A methionine in one of the target's helices, with leucines close by, forms the most distinctive feature of this binding site. The target is an SRPBCC family protein from Nocardia, or possibly one domain of it, and the binder is an 82-residue minibinder with two helices. All structures and binding effects described here come from computation, not from laboratory measurement.

Target sequence: MAERSVAVRARVRDLDPDTAFARLRDFPSYAEHAEVVREISLATDADGNQVSSWSVWFRNGLLQWTERDVVDPVTRTLSFEQVTGDLARFDGAWRVSDHDGAVTVHFDAVVDLGIPSLADMLDPLAERTLRTNTTGILRGLFGLGIEFGGPAA

Starting binder sequence: MSIEEMMEKIEKLMKKILKKYIKKIYDYLLEEDDDDDDSEEDEDEKEYIEEVLDRLDRLLMLYIKLRRMERREEEEEEEKKQ

The two are predicted to dock like this:
Amino acid sequence: MAERSVAVRARVRDLDPDTAFARLRDFPSYAEHAEVVREISLATDADGNQVSSWSVWFRNGLLQWTERDVVDPVTRTLSFEQVTGDLARFDGAWRVSDHDGAVTVHFDAVVDLGIPSLADMLDPLAERTLRTNTTGILRGLFGLGIEFGGPAA
Amino acid sequence: MSIEEMMEKIEKLMKKILKKYIKKIYDYLLEEDDDDDDSEEDEDEKEYIEEVLDRLDRLLMLYIKLRRMERREEEEEEEKKQ
């Protein structure tokens, strides 16, 4: 299985982890803070789970998908899984941690465009685009108080 | 021509574009924030690679649309077997 893992880590200064997580999970606000996000809308499925529908610019095209979102407020983790949409696979998690007073946002995901014959050439481009878009979202949400690379880097 | 045949043709075209231009595409993407002293020739090549990327994006979007159509056809056939 040809999977592409993307990880983004960023430190957010002068903000408590619960406030950081509240901003991170407020998906509809992303369109106000990141040009790459055209629109995100929320619904609830029959089992009571949050379902979010995303429209995101992917270079010069529009990608759309719907995902199921599961929030664990104890671990400050929002896990997501594409249930329908333009990708073959897109799942992962947003997480906020607090280490030594440093609040860190984590984004970890697996993405698959679903074109195996082109994977070697397209996958690095897709990975770069997802990393760039995620970085842009985080800059929009947290502004000048964000530093990428994380504490270990 | 069937949806599957159209997808195969688009996939082969995308592969041809990628094989020919992948190094220039990566060089362009890595230099996107780098505004070095560019010659006139470098600027013309940059514009050309942008057009190649636009074409690749359009082909990818068309492939994704056709894949959605193919999935709907398969779902309809499975429902008829019930």
């Amino acid at each position: 299985m040809a999977e592409r893992s993307v990880a983004v880590r960023a430190r957010v200064r002068d903000l408590d982890p619960d406030t950081a997580f509240a901003r991170l999970r407020d998906f509809p606000s992303y369109a106000e803070h990141a040009e790459v996000v055209r629109e995100i809308s929320l619904a609830t499925d029959a089992d009571g789970n949050q379902v979010s529908s995303w429209s995101v610019w992917f270079r010069n095209g529009l990608l759309q998908w719907t995902e199921r979102d599961v929030v664990d407020p104890v671990t400050r983790t929002l896990s997501f899984e594409q249930v329908t949409g333009d990708l073959a696979r897109f799942d992962g998690a947003w997480r906020v941690s607090d280490h030594d007073g440093a609040v860190t946002v984590h984004f970890d995901a697996v993405v698959d465009l679903g074109i195996p014959s082109l994977a070697d050439m397209l996958d690095p481009l897709a990975e770069r685009t997802l990393r760039t878009n995620t970085t842009g979202i985080l800059r929009g949400l947290f502004g000048l108080g964000i530093e990428f690379g994380g504490p270990a880097a | 021509m069937s949806i599957e045949e159209m997808m195969e043709k688009i996939e082969k075209l995308m592969k041809k574009i990628l094989k020919k231009y992948i190094k220039k595409i990566y060089d362009y993407l890595l230099e996107e924030d780098d505004d070095d002293d560019d010659s006139e020739e470098d600027e013309d090549e940059k514009e050309y690679i942008e057009e190649v990327l636009d074409r690749l994006d359009r082909l990818l979007m068309l492939y994704i649309k056709l894949r959605r159509m193919e999935r709907r056809e398969e779902e309809e056939e499975e429902e008829k077997k019930q």

The methionine is target M121. Binder helix 1 runs along it and target L118, L122, L125 and R128, while helix 2 faces the target segment from F58 to L63 and the loops carrying D86 and I115. Each trial is compared with the parent sequence, meaning the best design so far. Mutated positions always belong to the binder.

## Trial 1: position 11

The first mutation is E to K at position 11, in helix 1, where the glutamate rests against target I115 and L118 and hydrogen-bonds to S117. The model suggests that this leaves affinity about where it was, so the parent sequence stays. The lysine keeps the nonpolar contacts but loses the hydrogen bond, which appears dispensable.

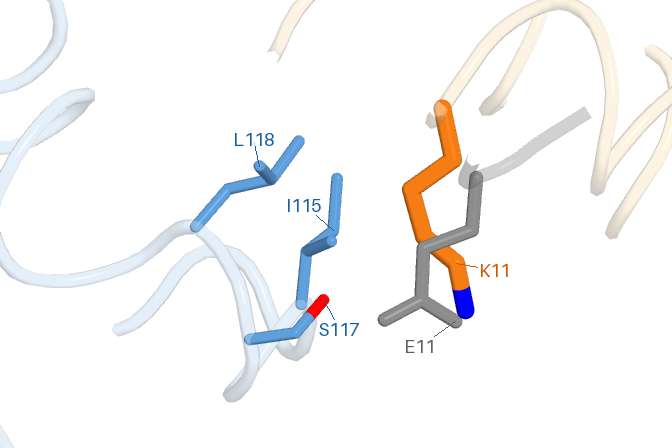
E to K at position 11 beside target I115, S117 and L118, with the old side chain gray, the new one orange and target residues blue. Throughout, dashed lines are the polar contacts of just the one model drawn; only those that persist from model to model count as bonds in the text.

## Trial 2: position 19

K to Y at position 19 replaces a helix 1 lysine that lies against target M121. With tyrosine, the modelled complex seems just as tightly bound, and the mutation is not kept. The ring touches the same methionine, apparently offering no more than the lysine's carbon chain.

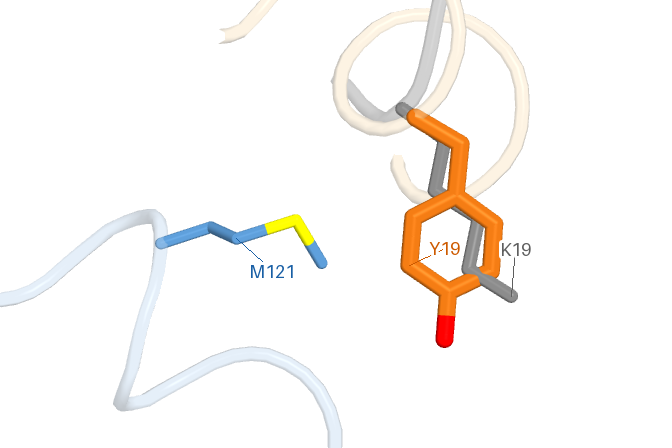
K to Y at position 19, with target M121.

## Trial 3: position 15

K to V at position 15 changes a helix 1 residue that leans on target L118. In predicted binding, the advantage goes to the parent sequence, which stays. Valine still reaches L118, but binder E11 no longer does. A short, beta-branched side chain is less suited to a helix and may disturb the local fit.

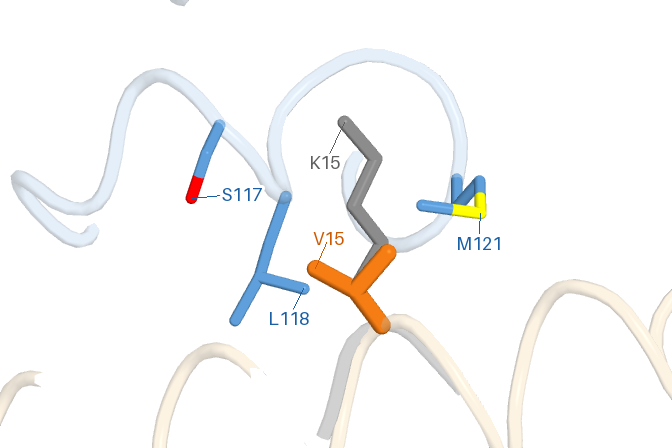
K to V at position 15, near target S117, L118 and M121.

## Trial 4: position 19

The lysine touching target M121 changes again, this time K to H at position 19. Predicted binding is essentially unaffected, and the lysine stays. Histidine also meets M121, so this contact seems indifferent to which of these side chains supplies it.

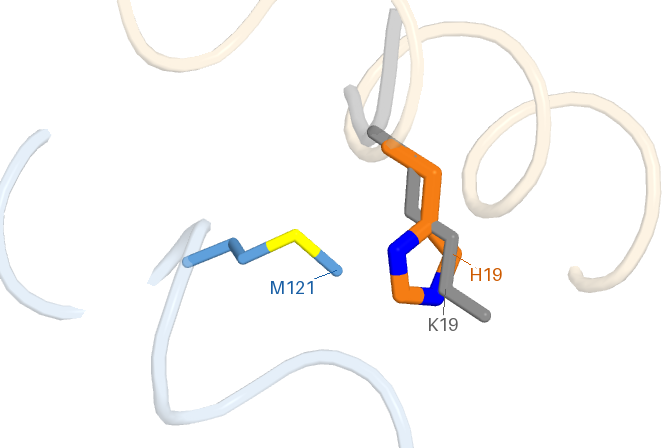
H in place of K at position 19, with target M121.

## Trial 5: position 29

L to M at position 29 alters a helix 1 leucine that touches target R128 and hydrogen-bonds to it through the backbone. The computed outcome is flat for binding, and the parent sequence stands. Methionine preserves both interactions and adds target L125, while binder R71 loses its hydrogen bond to the target G85 backbone. The gain and loss may cancel.

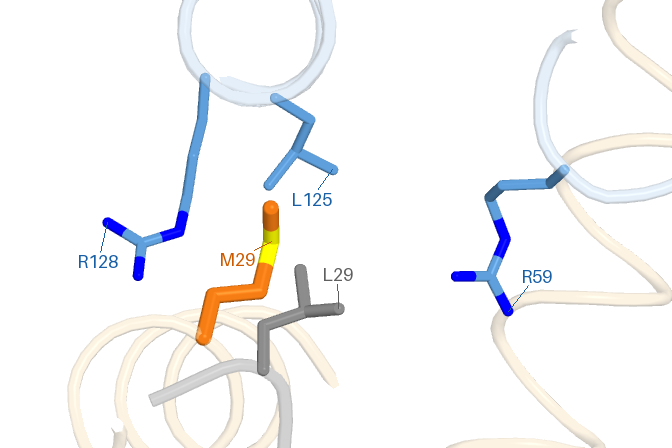
L to M at position 29, with target R59, L125 and R128.

## Trial 6: positions 11 and 22

This trial pairs E to T at position 11 with I to V at position 22. The glutamate contacts target I115, S117 and L118, and the isoleucine contacts M121. The model puts affinity about where it was, and neither mutation is kept. Threonine retains only L118, and valine still meets M121, though binder K19 slips away from it. As in trial 1, the bond to S117 looks optional.

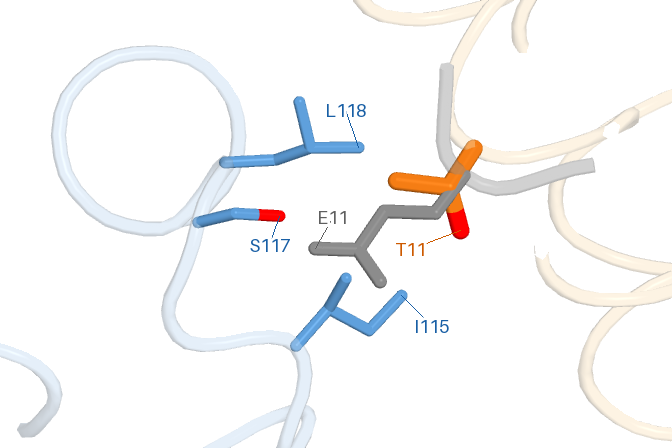
E to T at position 11, with target I115, S117 and L118.

## Trial 7: positions 14 and 29

M to W at position 14 comes with L to F at position 29. The methionine lies against target L118, and the leucine against R128. The modelled complex seems more loosely bound, so both are dropped.

Tryptophan spreads across target L118, M121 and L122, but binder L18 loses L118 and L122, and K19 loses M121. Phenylalanine touches target P124 and R128 without the former backbone hydrogen bond. The bulky rings may displace existing contacts, though neither can be blamed individually.

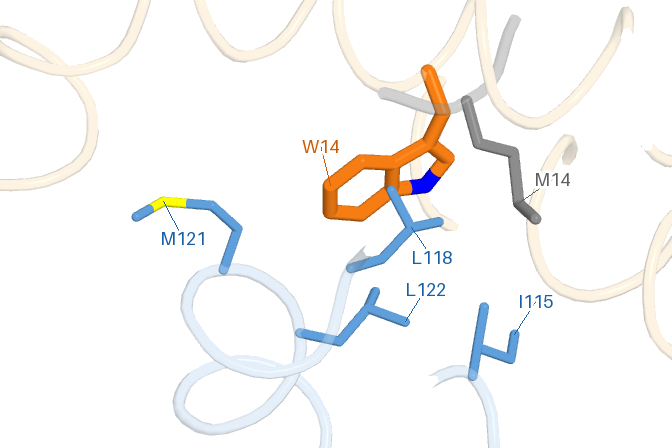
M to W at position 14, among target I115, L118, M121 and L122.

## Trial 8: position 61

In helix 2, M to H at position 61 replaces a side chain nestled against target F58, G61 and L63. The predicted binding advantage goes to the variant, which becomes the parent sequence.

Histidine stays against target G61 and hydrogen-bonds to the backbone of F58 and G61. Binder I64 also gains target L63, and binder Y26 gains a hydrogen bond to the L125 backbone. The likely lesson is that exposed backbone offers polar partners that a histidine ring can satisfy far more readily than methionine.

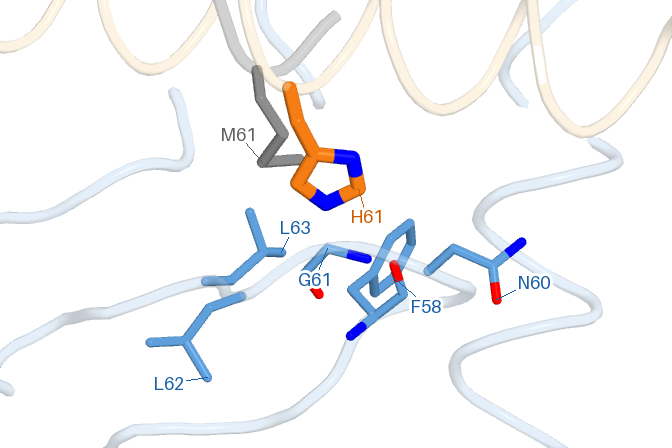
M to H at position 61, with target F58, N60, G61, L62 and L63.

## Trial 9: positions 54 and 64

D to E at position 54 accompanies I to L at position 64, both in helix 2. The aspartate grazes target N60, and the isoleucine touches L63 and D86. Predicted binding is little affected, and the pair is not adopted. Glutamate remains marginal at N60, leucine keeps only D86, and binder H61 trades its backbone partner at target G61 for R59 and L62. These conservative changes seem merely to reshuffle the contacts.

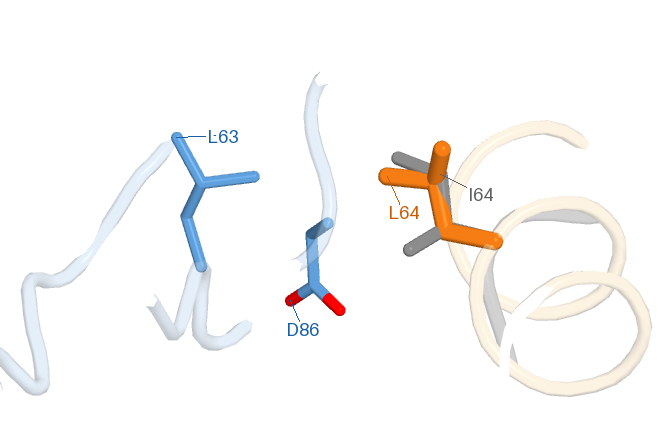
I to L at position 64, with target L63 and D86.

## Trial 10: position 64

I to K at position 64 puts a positive charge where isoleucine contacts target L63 and D86. The computed outcome is strongly negative for binding, and isoleucine stays.

Lysine forms a salt bridge with D86 but leaves L63, and binder H61 loses its hydrogen bond to the target F58 backbone. Other contacts shift as far away as helix 1. Plausibly, the salt bridge cannot repay the cost of stripping water from a charge in a partly nonpolar spot, especially with binder R67 and R68 nearby.

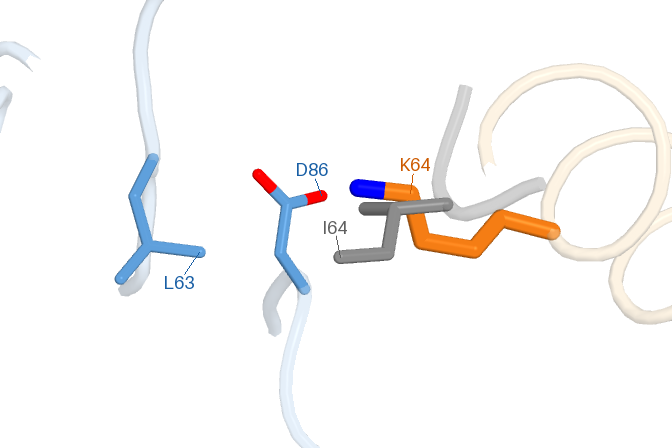
I to K at position 64, with target L63 and D86.

## Trial 11: position 57

D to F at position 57 replaces a helix 2 aspartate that makes a salt bridge with target R59 and a hydrogen bond to N60. The model suggests higher affinity than before, and the mutation joins the parent sequence.

Phenylalanine gives up those polar bonds and settles against target F58 and R59. Binder E50 takes over the salt bridge, and binder L53 and I25 gain contact with R59 and L125 respectively, although the additions made by Y26 and I64 in trial 8 disappear. An aromatic ring probably suits the neighboring phenylalanine and arginine, while the charge can be paired from elsewhere.

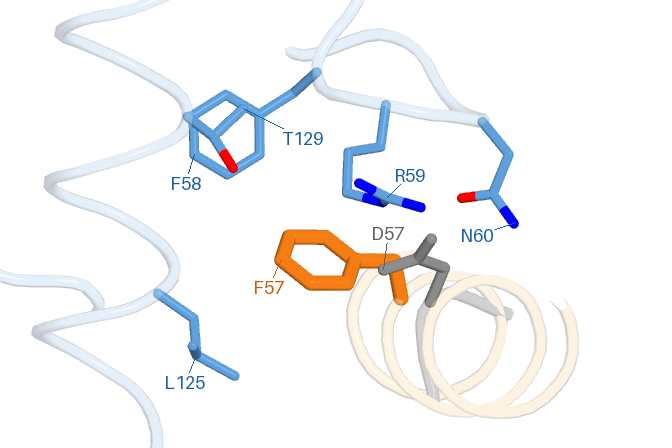
D to F at position 57, with target F58, R59, N60, L125 and T129.

## Trial 12: position 4

E to K at position 4 reverses a charge early in helix 1 that has no lasting contact with the target. The modelled complex seems just as tightly bound, and the mutation is left behind. Lysine finds no partner either.

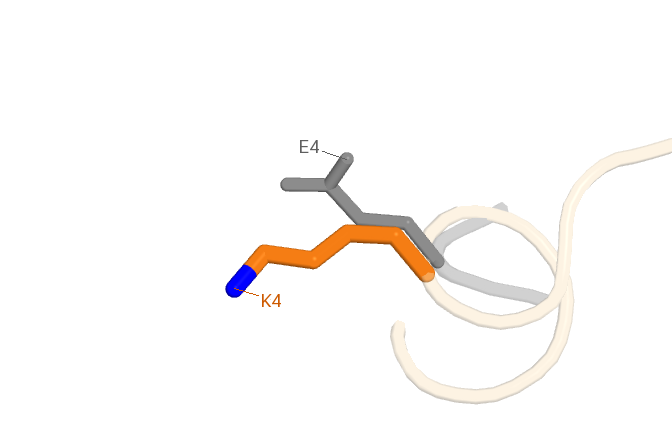
E to K at position 4, with no target residue close enough to draw.

## Trial 13: position 79

E to K at position 79 changes a glutamate near the end of helix 2, clear of the target. Predicted binding is a tie, so the parent sequence stays. The lysine is also out of contact, which probably explains the indifference.

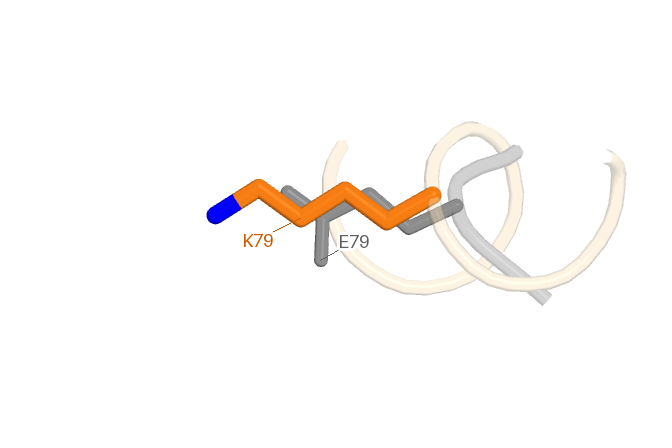
E to K at position 79, too far from the target for any of its residues to appear.

## Trial 14: position 21

Y to H at position 21 swaps a helix 1 ring that does not engage the target. Binding is predicted to be unaffected, and tyrosine stays. Histidine does not engage it either, despite having interface residues as neighbors.

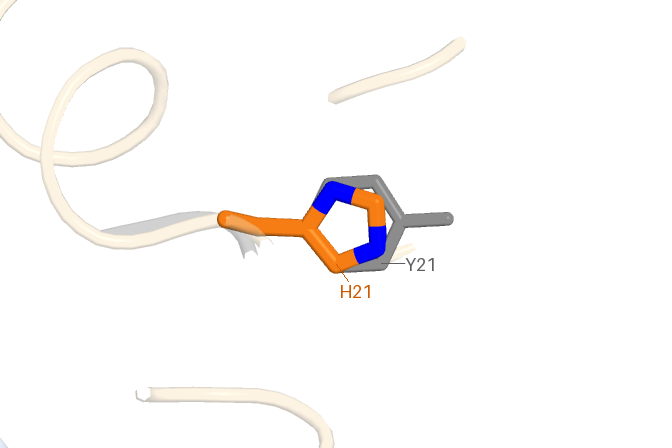
Y to H at position 21, with no target residue near enough to show.

## Trial 15: positions 18 and 26

L to E at position 18 is combined with Y to D at position 26. The leucine touches target L118 and M121, while the tyrosine lies against P124 and L125 and hydrogen-bonds to the M121 backbone. The computed outcome is positive for binding, and both mutations enter the parent sequence.

Glutamate keeps the leucine's contacts, while aspartate makes no persistent ones. Binder I25 gains target M121, and L29 gains P124 and L125, but E11 loses I115 and L118, and K19 loses M121. Removing the large ring may let helix 1 settle differently, but the contacts do not clearly explain the gain, and neither mutation is tested alone.

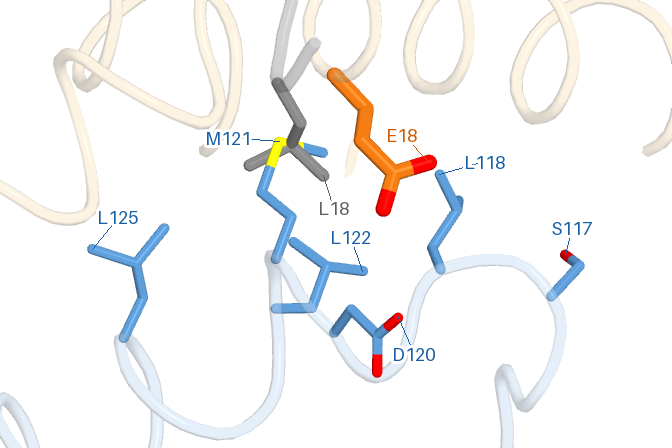
L to E at position 18, with target S117, L118, D120, M121, L122 and L125.

## Trial 16: position 42

D to I at position 42 alters a helix 2 residue that sits away from the interface. The model leaves affinity roughly where it was, and aspartate stays. Isoleucine makes no contact either, and binder E18, H61 and I64 shed some nonpolar contacts without evident cost.

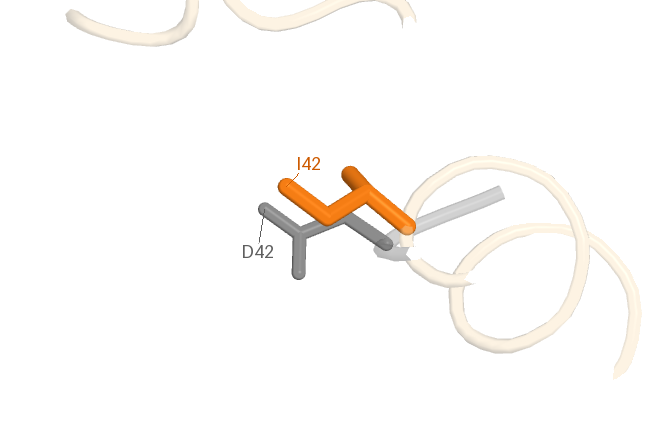
D to I at position 42, with no target residue within drawing range.

## Trial 17: positions 32 and 61

E to Q at position 32 comes with H to R at position 61. The glutamate forms a salt bridge with target R128, while the histidine touches F58, G61 and L63 and bonds to the backbone of F58 and G61. The modelled complex seems more loosely bound, and both mutations are discarded.

Glutamine still touches R128, with a hydrogen bond replacing the salt bridge. Arginine stays against G61 and bonds to N60, but abandons the histidine's backbone bonds and its contacts with F58 and L63. Either loss could be responsible, and new contacts elsewhere do not appear to compensate.

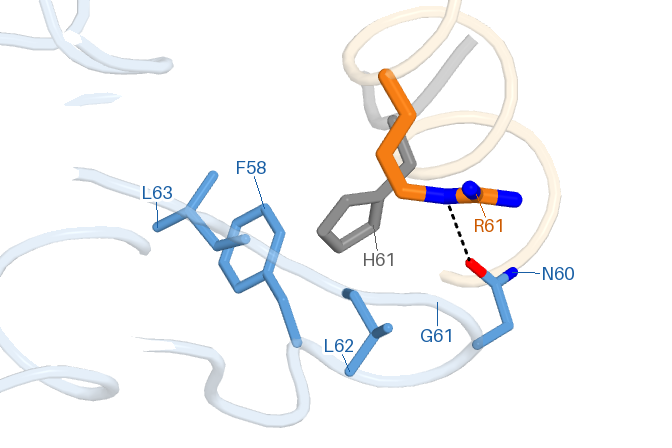
H to R at position 61, with target F58, N60, G61, L62 and L63.

## Trial 18: positions 19 and 64

K to L at position 19 is paired with I to L at position 64. The lysine is now out of contact, and the isoleucine touches target L63 and D86. Predicted binding comes out even, so neither is kept. Binder L19 stays clear of the target, L64 only brushes L63 and D86, and E18 and H61 lose target L118 and L63 respectively. Position 64 seems to tolerate a looser fit from a nonpolar side chain.

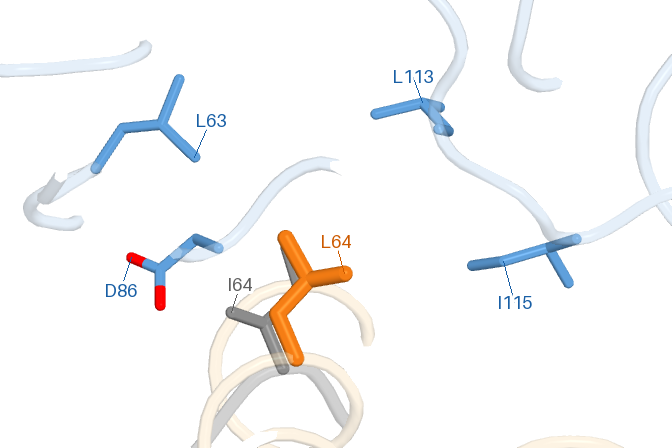
I to L at position 64, with target L63, D86, L113 and I115.

## What the target favors

The best design comes from trial 15 and carries L to E at position 18, Y to D at position 26, D to F at position 57 and M to H at position 61. It is predicted to bind far better than the starting design, with a confidently modelled interface.

Final binder sequence: MSIEEMMEKIEKLMKKIEKKYIKKIDDYLLEEDDDDDDSEEDEDEKEYIEEVLDRLFRLLHLYIKLRRMERREEEEEEEKKQ

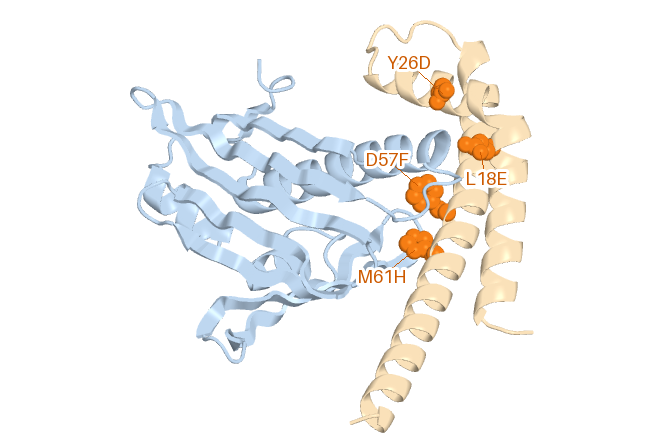
The final complex, with the target pale blue, the binder pale orange and side chains that differ from the start as orange spheres.

The predictions most clearly favor three features in binder helix 2: an aromatic ring at position 57 against target F58, R59 and L125; histidine at 61, bonding to the target backbone; and a nonpolar residue at 64 beside target L63 and D86. Around them, binder E50 and D54 pair with target R59, R68 pairs with D86, and R67 and R71 bond to loop backbone. Binder L53, L56 and Y63 add nonpolar contact. Of these supporting positions, only 54 is varied.

In helix 1, binder M14, K15, E18, I22, I25 and L29 cover the target surface from L118 to R128, mostly with flexible or medium-sized nonpolar side chains, and E32 pairs with R128. E18 and D26 are favored as a pair. Positions 11 and 19 are tolerant, and the changes tried at 4, 21, 42 and 79 make little predicted difference.

The predictions argue most strongly against lysine at position 64, despite its salt bridge. They also disfavor valine at 15, large rings at 14 and 29 together, and glutamine at 32 combined with arginine at 61.